# Fitting a minibinder to the loop of a cupin domain

The surface this binder covers is mostly a long loop, where threonines and small nonpolar residues lead into a pair of aspartates. Neighboring strands add an isoleucine, a tryptophan and lysines. It belongs to a (S)-ureidoglycine aminohydrolase cupin domain-containing protein from Pseudomonadota.

Target sequence: MKTRIWSGASSAPPLPIAETNASKNEDQTMTITAFGKYTAPKSTPITADLDGWKPVAGTPSMKTWIENKTADGKFLTGFWEAMPGTYHVTYKADELIHLFEGKVTLTEDGTGKTAQFSAGDSFQIDAGFVGTWKTEERIRKIFAIRIA

The 93-residue minibinder meets it with two helices and a loop.

Starting sequence: DDDDDDDEDSPYSAQYIWLPLIDMVLLAQQSDGDDEEEEEEDIEIMEQYMRQLQAVKYADDSSGLTPEQKRQKRREIAERALEFRREFLRRRQ

The predicted pose of the binder on its target:
Amino acid sequence: MKTRIWSGASSAPPLPIAETNASKNEDQTMTITAFGKYTAPKSTPITADLDGWKPVAGTPSMKTWIENKTADGKFLTGFWEAMPGTYHVTYKADELIHLFEGKVTLTEDGTGKTAQFSAGDSFQIDAGFVGTWKTEERIRKIFAIRIA
Amino acid sequence: DDDDDDDEDSPYSAQYIWLPLIDMVLLAQQSDGDDEEEEEEDIEIMEQYMRQLQAVKYADDSSGLTPEQKRQKRREIAERALEFRREFLRRRQ
Repeated sequence: MKTRIWSGASSAPPLPIAETNASKNEDQTMTITAFGKYTAPKSTPITADLDGWKPVAGTPSMKTWIENKTADGKFLTGFWEAMPGTYHVTYKADELIHLFEGKVTLTEDGTGKTAQFSAGDSFQIDAGFVGTWKTEERIRKIFAIRIA
Repeated sequence: DDDDDDDEDSPYSAQYIWLPLIDMVLLAQQSDGDDEEEEEEDIEIMEQYMRQLQAVKYADDSSGLTPEQKRQKRREIAERALEFRREFLRRRQ
């Protein structure tokens, strides 16, 4: 016999239904994921550099908090931190970004065109971008990545 | 096609290890505090495999490795990482 941990009321008798059905239903009812604050993310960070990111100047480093991934694996959301330094990057997915803190300069290979963003900015990098990501001031961001 | 994929579409490319690592991290988030230390150690082991894959991928020409030798080394590392992940999942089942 097991005890219902949230059952405080004495007026309702337990239903005679199978516990297997109740357990299955409870696991699938929540469709909202709370990430917590960007200053204290809930998940364990990944500290290895992201795939497609190669250090090329300075001593860059990063932390990635994957806070959610959809069941099909094609939508990843979370927080990210980067320390000053430069990576060469190849984007194979689209990424929406909002910077809470920091400053970045992106430079596209071939064209040499640059874009700079700082705290409070939002931008999107589309799949096919190849260039450099120069973290000029420690970055903290929220991101959403769509994988094709 | 443009043929510039550098074989990243192979079943042993870094993307096939990165996604499994993400799944391990997400499963660790669902645990209470009882398993947290063991799961963090397991995630660190997977990160070590990722760093090994990156080291082979970014090895310069002075390394003496041909592109085919790099692919073979990456496959061997990826196979070990995927076996470790299978054992991680088995322990949680």

Every structure and outcome here comes from computation, and no affinity is measured. Each candidate mutates the template, meaning the best design so far, and is compared with it. Mutated residues are always the binder's, and the partners they touch are the target's.

## Glu8Asp, Leu27Ile and Glu47Asn

What do shorter polar side chains do? Loop residue Glu8 lies near the like-charged Asp51, and Leu27 in helix 1 has no lasting partner. Glu47 in helix 2 rests on Ile46 and hydrogen-bonds to Thr47.

The candidate ranks higher and becomes the template. Asn47 keeps those contacts and adds a hydrogen bond to Ala48's backbone, while Asp8 leaves Asp51 to graze Lys92. Either could help, even as the binder's Tyr58 loses its bond to the target's Trp53.

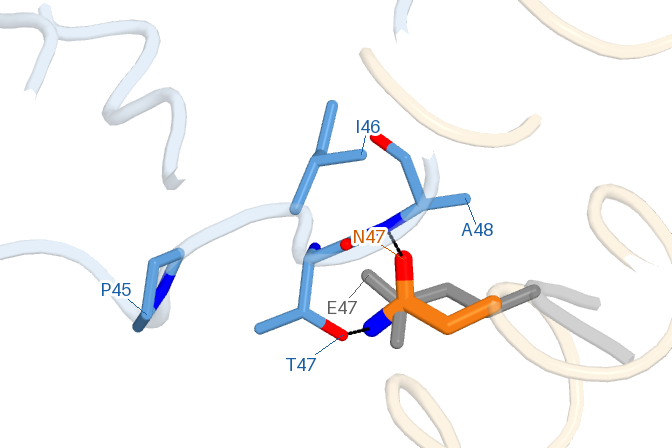
Glu47Asn beside Ile46, Thr47 and Ala48, with the old side chain gray, the new one orange and target residues blue. Only one of the repeated predictions is pictured each time, with dashes for its possible hydrogen bonds; only those that persist from model to model count as bonds in the text.

## Leu26Ile, Met50Tyr and Gln54Arg

Is there room for larger residues on helix 2? Met50 lies against Ala48, and Gln54 bonds to Asp49's backbone. On helix 1, Leu26 covers Ile66 and Lys69.

The modelled interface deteriorates. Tyr50 and Arg54 add backbone hydrogen bonds, but the binder shifts and Ile26 only brushes its partners. The new bonds may not repay the looser packing.

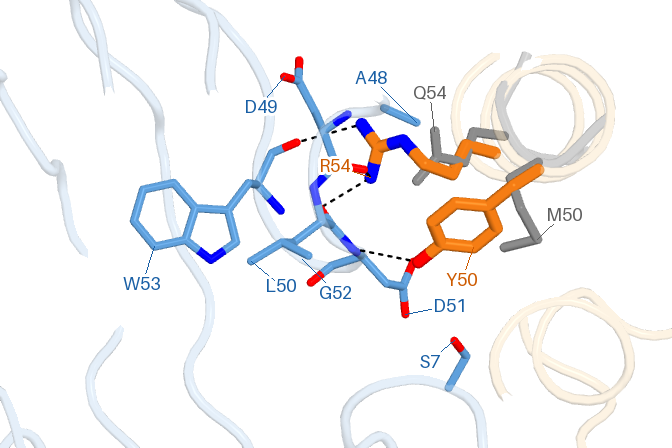
Gln54Arg and Met50Tyr near target residues Ala48 to Trp53, with the old binder laid onto the new pose.

## Ala14Gln

Does a longer, polar side chain suit the binder's loop, where Ala14 touches Asp51?

The ranking is essentially unchanged, and the template stays. Gln14 leans on the same aspartate without hydrogen-bonding to it, so it seems to add little.

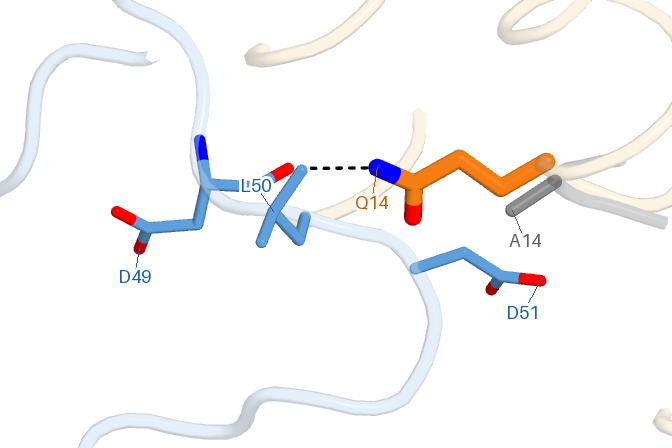
Ala14Gln near the target's Asp51, with the old binder superimposed on the new pose.

## Ala14Met, Ile22Leu and Leu26Lys

How does the strand-facing patch respond to change? Ile22 on helix 1 sits against Ile66, Lys69 and Leu76, Leu26 shares the first two, and Ala14 touches Asp51.

These mutations are expected to reduce affinity sharply. Met14 still meets Asp51, but Leu22 retains only Ile66 and Lys26 has no steady partner. Lost nonpolar packing and a positive charge near the target's Lys69 are plausible causes.

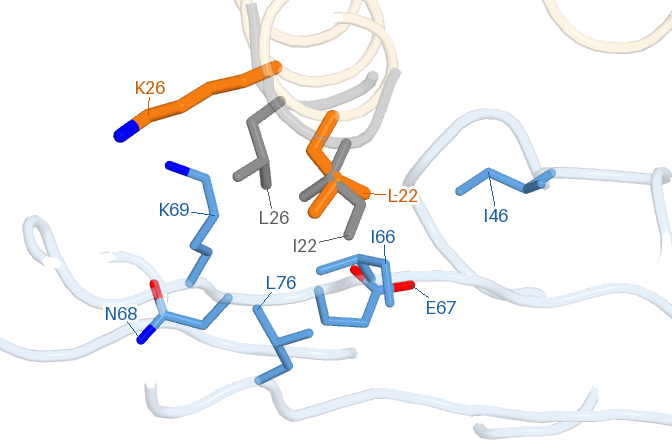
Ile22Leu and Leu26Lys with the target's Ile66, Lys69 and Leu76.

## Asp23Tyr, Arg51Tyr and Tyr58Gln

Can tyrosines stand in for charges? Asp23 on helix 1 forms a salt bridge with Lys69. On helix 2, Arg51 hydrogen-bonds to Thr47 and rests on Ala48, while Tyr58 lies against Lys54.

The candidate ranks far lower, and its placement is too uncertain to read contacts from. Removing the salt bridge and the arginine together is a likely cost, though no single mutation can be blamed.

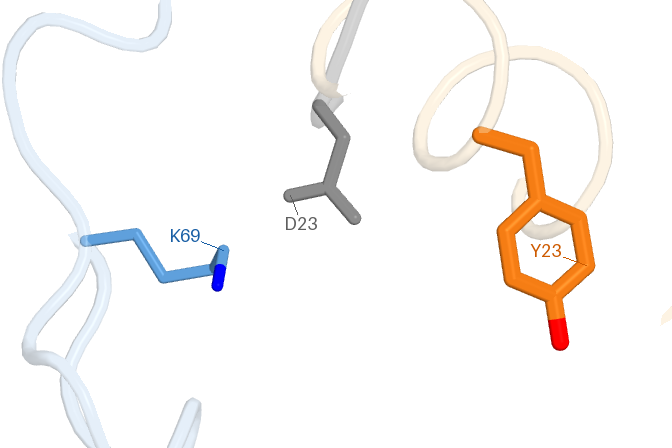
Asp23Tyr near the target's Lys69, with the variant laid onto the template's pose.

## Asp1Met, Asp9Asn and Leu19Val

Do residues without lasting target contacts matter, such as loop residues Asp1 and Asp9 and helix 1's Leu19?

The modelled interface is about as good as before, so the template is kept. The replacements find no partners either, which fits the flat result.

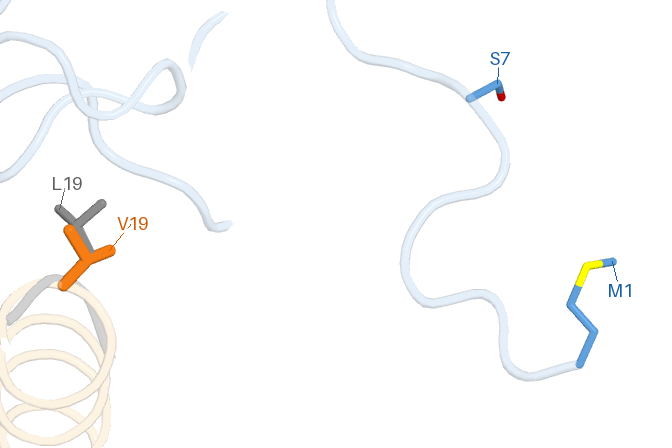
Leu19Val with the target's Met1 and Ser7.

## Asp2Glu and Arg51Glu

What if the charge at binder position 51 is reversed? Arg51 bonds to both the side chain and backbone of Thr47, while Asp2 has no regular partner.

The change is predicted to destabilize the complex severely. Glu51 still touches Ala48 but loses the bonds to Thr47, and Glu2 stays free. Arginine is probably the loss that matters: glutamate cannot donate those hydrogen bonds, and it brings negative charge toward an acidic loop.

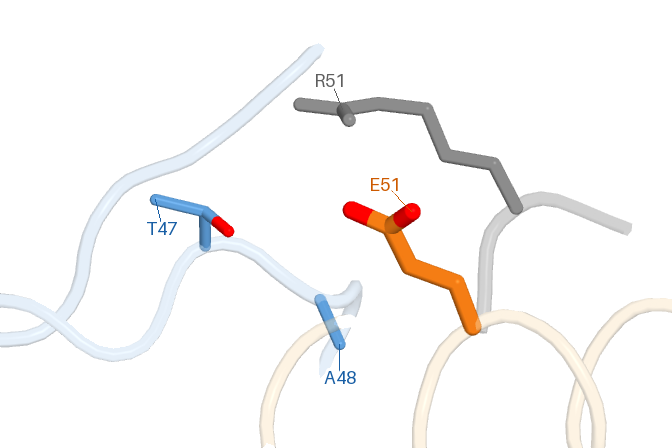
Arg51Glu beside the target's Thr47 and Ala48.

## Leu26Val, Gln29Asn and Glu39Ala

How does helix 1 fare with smaller side chains? Leu26 contacts Ile66 and Lys69, and Gln29 touches Ser43. Glu39, in helix 2, has no stable contact.

This set is expected to enhance affinity and is carried forward. Val26 keeps only Lys69, but Asn29 adds a hydrogen bond to Ile66's backbone, and the binder's Glu40 now meets the target's Thr44. Shorter residues may let the binder settle more snugly.

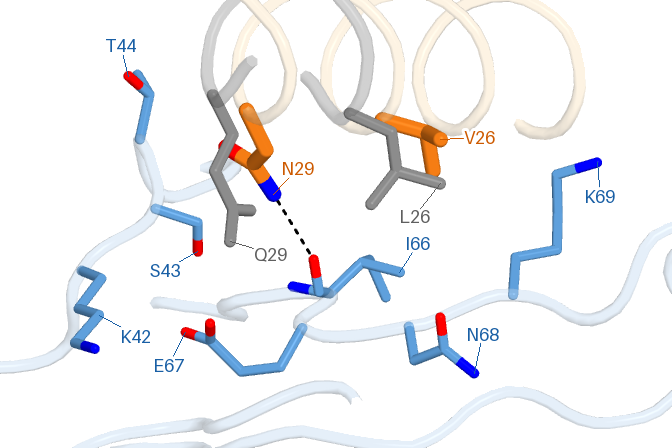
Gln29Asn and Leu26Val near the target's Ser43, Ile66 and Lys69.

## Asp8Lys and Asn47His

What follows from a charge reversal and a ring? In this template Asp8 forms a salt bridge with Lys92, while Asn47 bonds to Thr47 and to Ala48's backbone.

The modelled interface deteriorates badly. Lys8 has no partner, and His47 keeps only the bond to Thr47's backbone. The binder's Arg51 also loses part of its hold, so the ring may crowd this spot, though the broken salt bridge could contribute too.

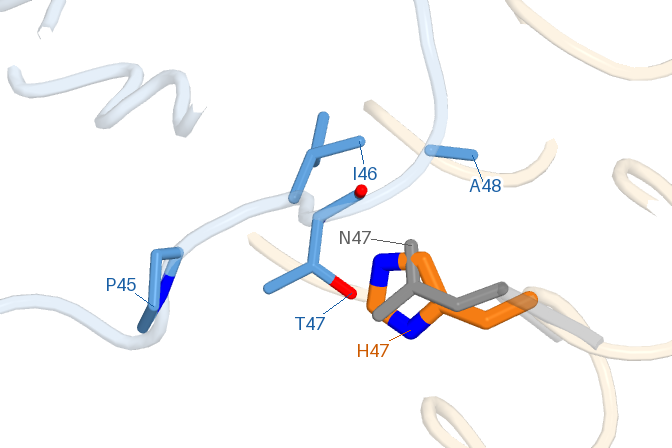
Asn47His with the target's Ile46, Thr47 and Ala48.

## Asn47Tyr and Lys57Ala

Can helix 2 take a tyrosine and shed a lysine? Asn47 holds the loop at Thr47 and Ala48, and Lys57 pairs with Asp51.

This candidate ranks far below the template, with no reliable pose. Tyrosine may be too bulky for asparagine's place, and alanine cannot form the salt bridge, but the two effects cannot be separated.

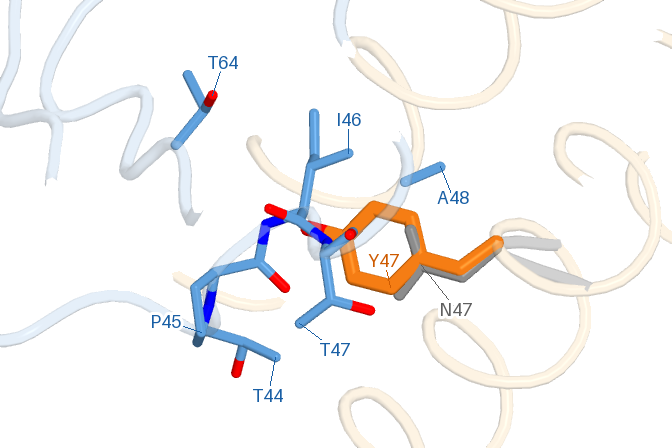
Asn47Tyr near target residues Thr44 to Ala48, with the variant placed on the template's pose.

## Glu40Gln, Glu44Lys and Gln54Val

How much do other polar residues on helix 2 contribute? Glu40 touches Thr44, Glu44 skims Thr47, and Gln54 bonds to Asp49's backbone.

Affinity is expected to fall steeply. Gln40 and Val54 make only glancing contacts and Lys44 none, while the binder's Asn47 loses bonds to Thr47 and Ala48. Valine's side chain cannot hydrogen-bond, which may help explain the looser grip.

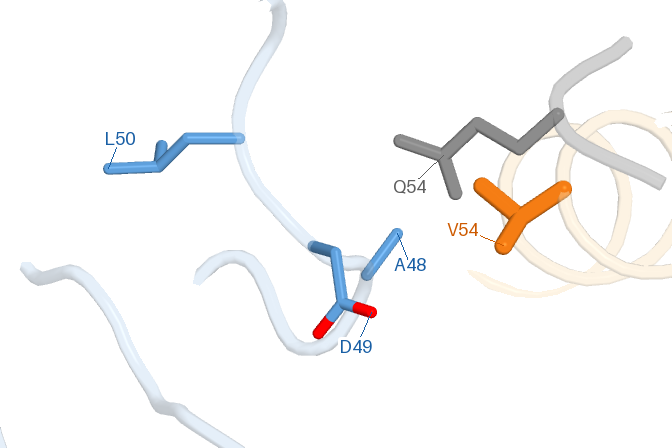
Gln54Val beside the target's Ala48, Asp49 and Leu50.

## Ala14Gln and Gln54Asn

What do two amides do near the target's aspartates? Ala14 now only grazes Asp51, and Gln54 both touches Asp49 and bonds to its backbone.

The pair is predicted to stabilize the complex and enters the template. Asn54 keeps the backbone bond, Gln14 bonds to Asp51, and the binder's Val26 reaches Ile66. Ala14Gln alone was neutral on an earlier template, so the gain may depend on Asn54 or the changed surroundings.

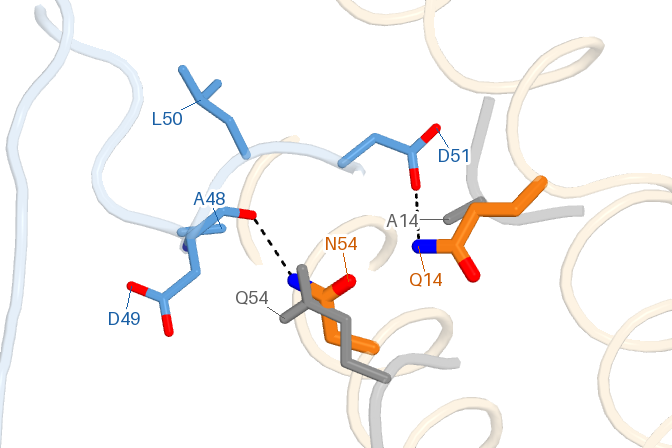
Gln54Asn and Ala14Gln near the target's Asp49 and Asp51.

## Val26Glu

Would an acid suit the spot where Val26 lies against Ile66 and Lys69?

The candidate ranks lower. Glu26 does form a salt bridge with Lys69, but gives up Ile66, and the binder's Val25 loses Ile46. With the binder's Asp23 already placed to serve that lysine, another acid may be worth less than nonpolar packing.

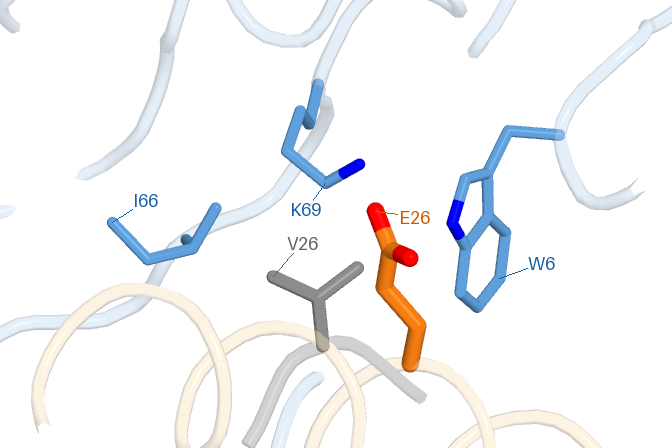
Val26Glu with the target's Ile66 and Lys69.

## Tyr58Val

Does helix 2 need the ring of Tyr58, which rests on Trp53 and Lys54?

Predicted affinity stays about level, and the template keeps its tyrosine. Val58 contacts only Lys54, suggesting that the Trp53 contact adds little.

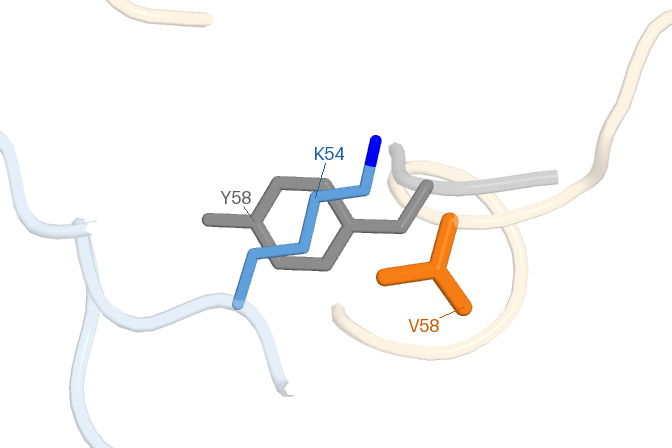
Tyr58Val beside the target's Lys54, with the old binder overlaid on the new pose.

## Ile43His, Arg51Leu and Asn54Arg

Can the loop-facing side of helix 2 take different chemistry? Ile43 touches Thr44, Arg51 bonds to Thr47, and Asn54 bonds to Asp49's backbone.

The candidate ranks much lower and has no dependable placement. Leucine cannot replace arginine's hydrogen bonding, which fits the other results at position 51, though His43 and Arg54 may share the blame.

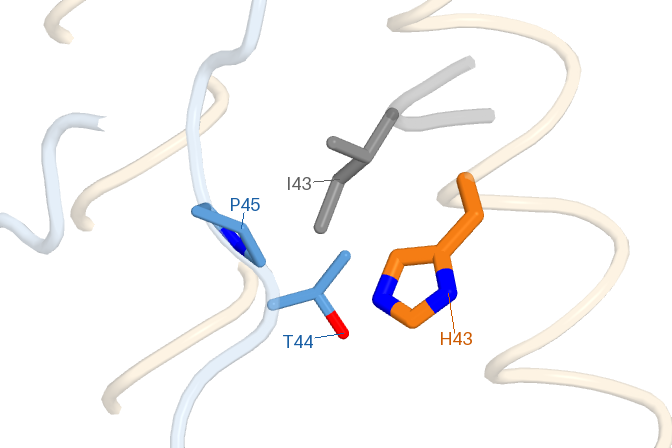
Ile43His near the target's Thr44 and Pro45, with the variant laid onto the template's pose.

## Gln14Lys

What does a positive charge do in place of Gln14, which touches and hydrogen-bonds to Asp51?

The modelled interface improves, and Lys14 is kept. It makes no steady contact itself. Instead the pose shifts, the binder's Tyr16 bonds to Asp51, and the binder's Lys57 nears the like-charged Lys92. The benefit seems indirect, and the contacts do not fully explain it.

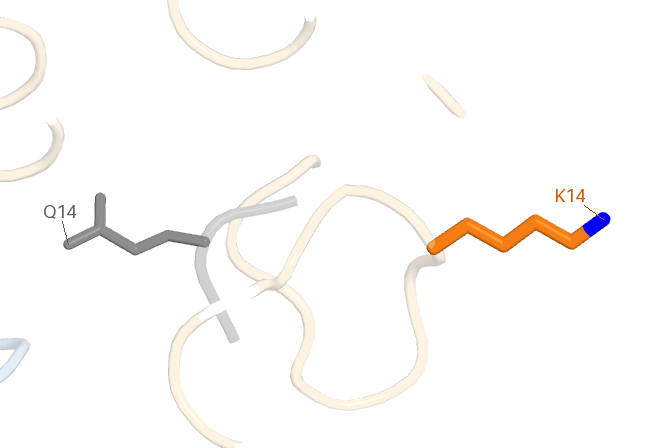
Gln14Lys with the old binder laid onto the new pose, and no target residue close enough to draw.

## What this target wants from a binder

That last candidate is the best overall, ranking far higher than the start with a confidently predicted interface. It carries Glu8Asp, Ala14Lys, Leu26Val, Leu27Ile, Gln29Asn, Glu39Ala, Glu47Asn and Gln54Asn.

Final sequence: DDDDDDDDDSPYSKQYIWLPLIDMVVIANQSDGDDEEEAEEDIEIMNQYMRQLNAVKYADDSSGLTPEQKRQKRREIAERALEFRREFLRRRQ

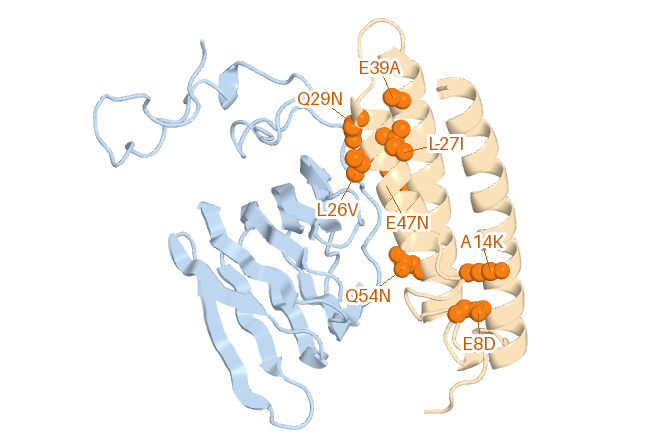
The final complex, with the target pale blue, the binder pale orange and side chains that differ from the start as orange spheres.

The predictions favor hydrogen-bond donors along helix 2, facing the target's Thr47 to Asp49: compact amides at binder positions 47 and 54, and arginine at 51. The target's Asp51 is met by the binder's Lys57 and Tyr16, while lysine at 14 helps without a direct partner.

On helix 1, they favor a small nonpolar residue at 26 against the target's Ile66, Asp23 opposite Lys69, and Asn29 by Ser43 and Thr44. The binder's Trp18 and Val25 add packing on the target's Leu50 and Ile46, and position 58 tolerates a smaller side chain.

The predictions argue against a charge at binder position 26, rings at 47, replacing Arg51, and valine or arginine at 54. Only Val26Glu among these was tested alone, so the other warnings are less certain.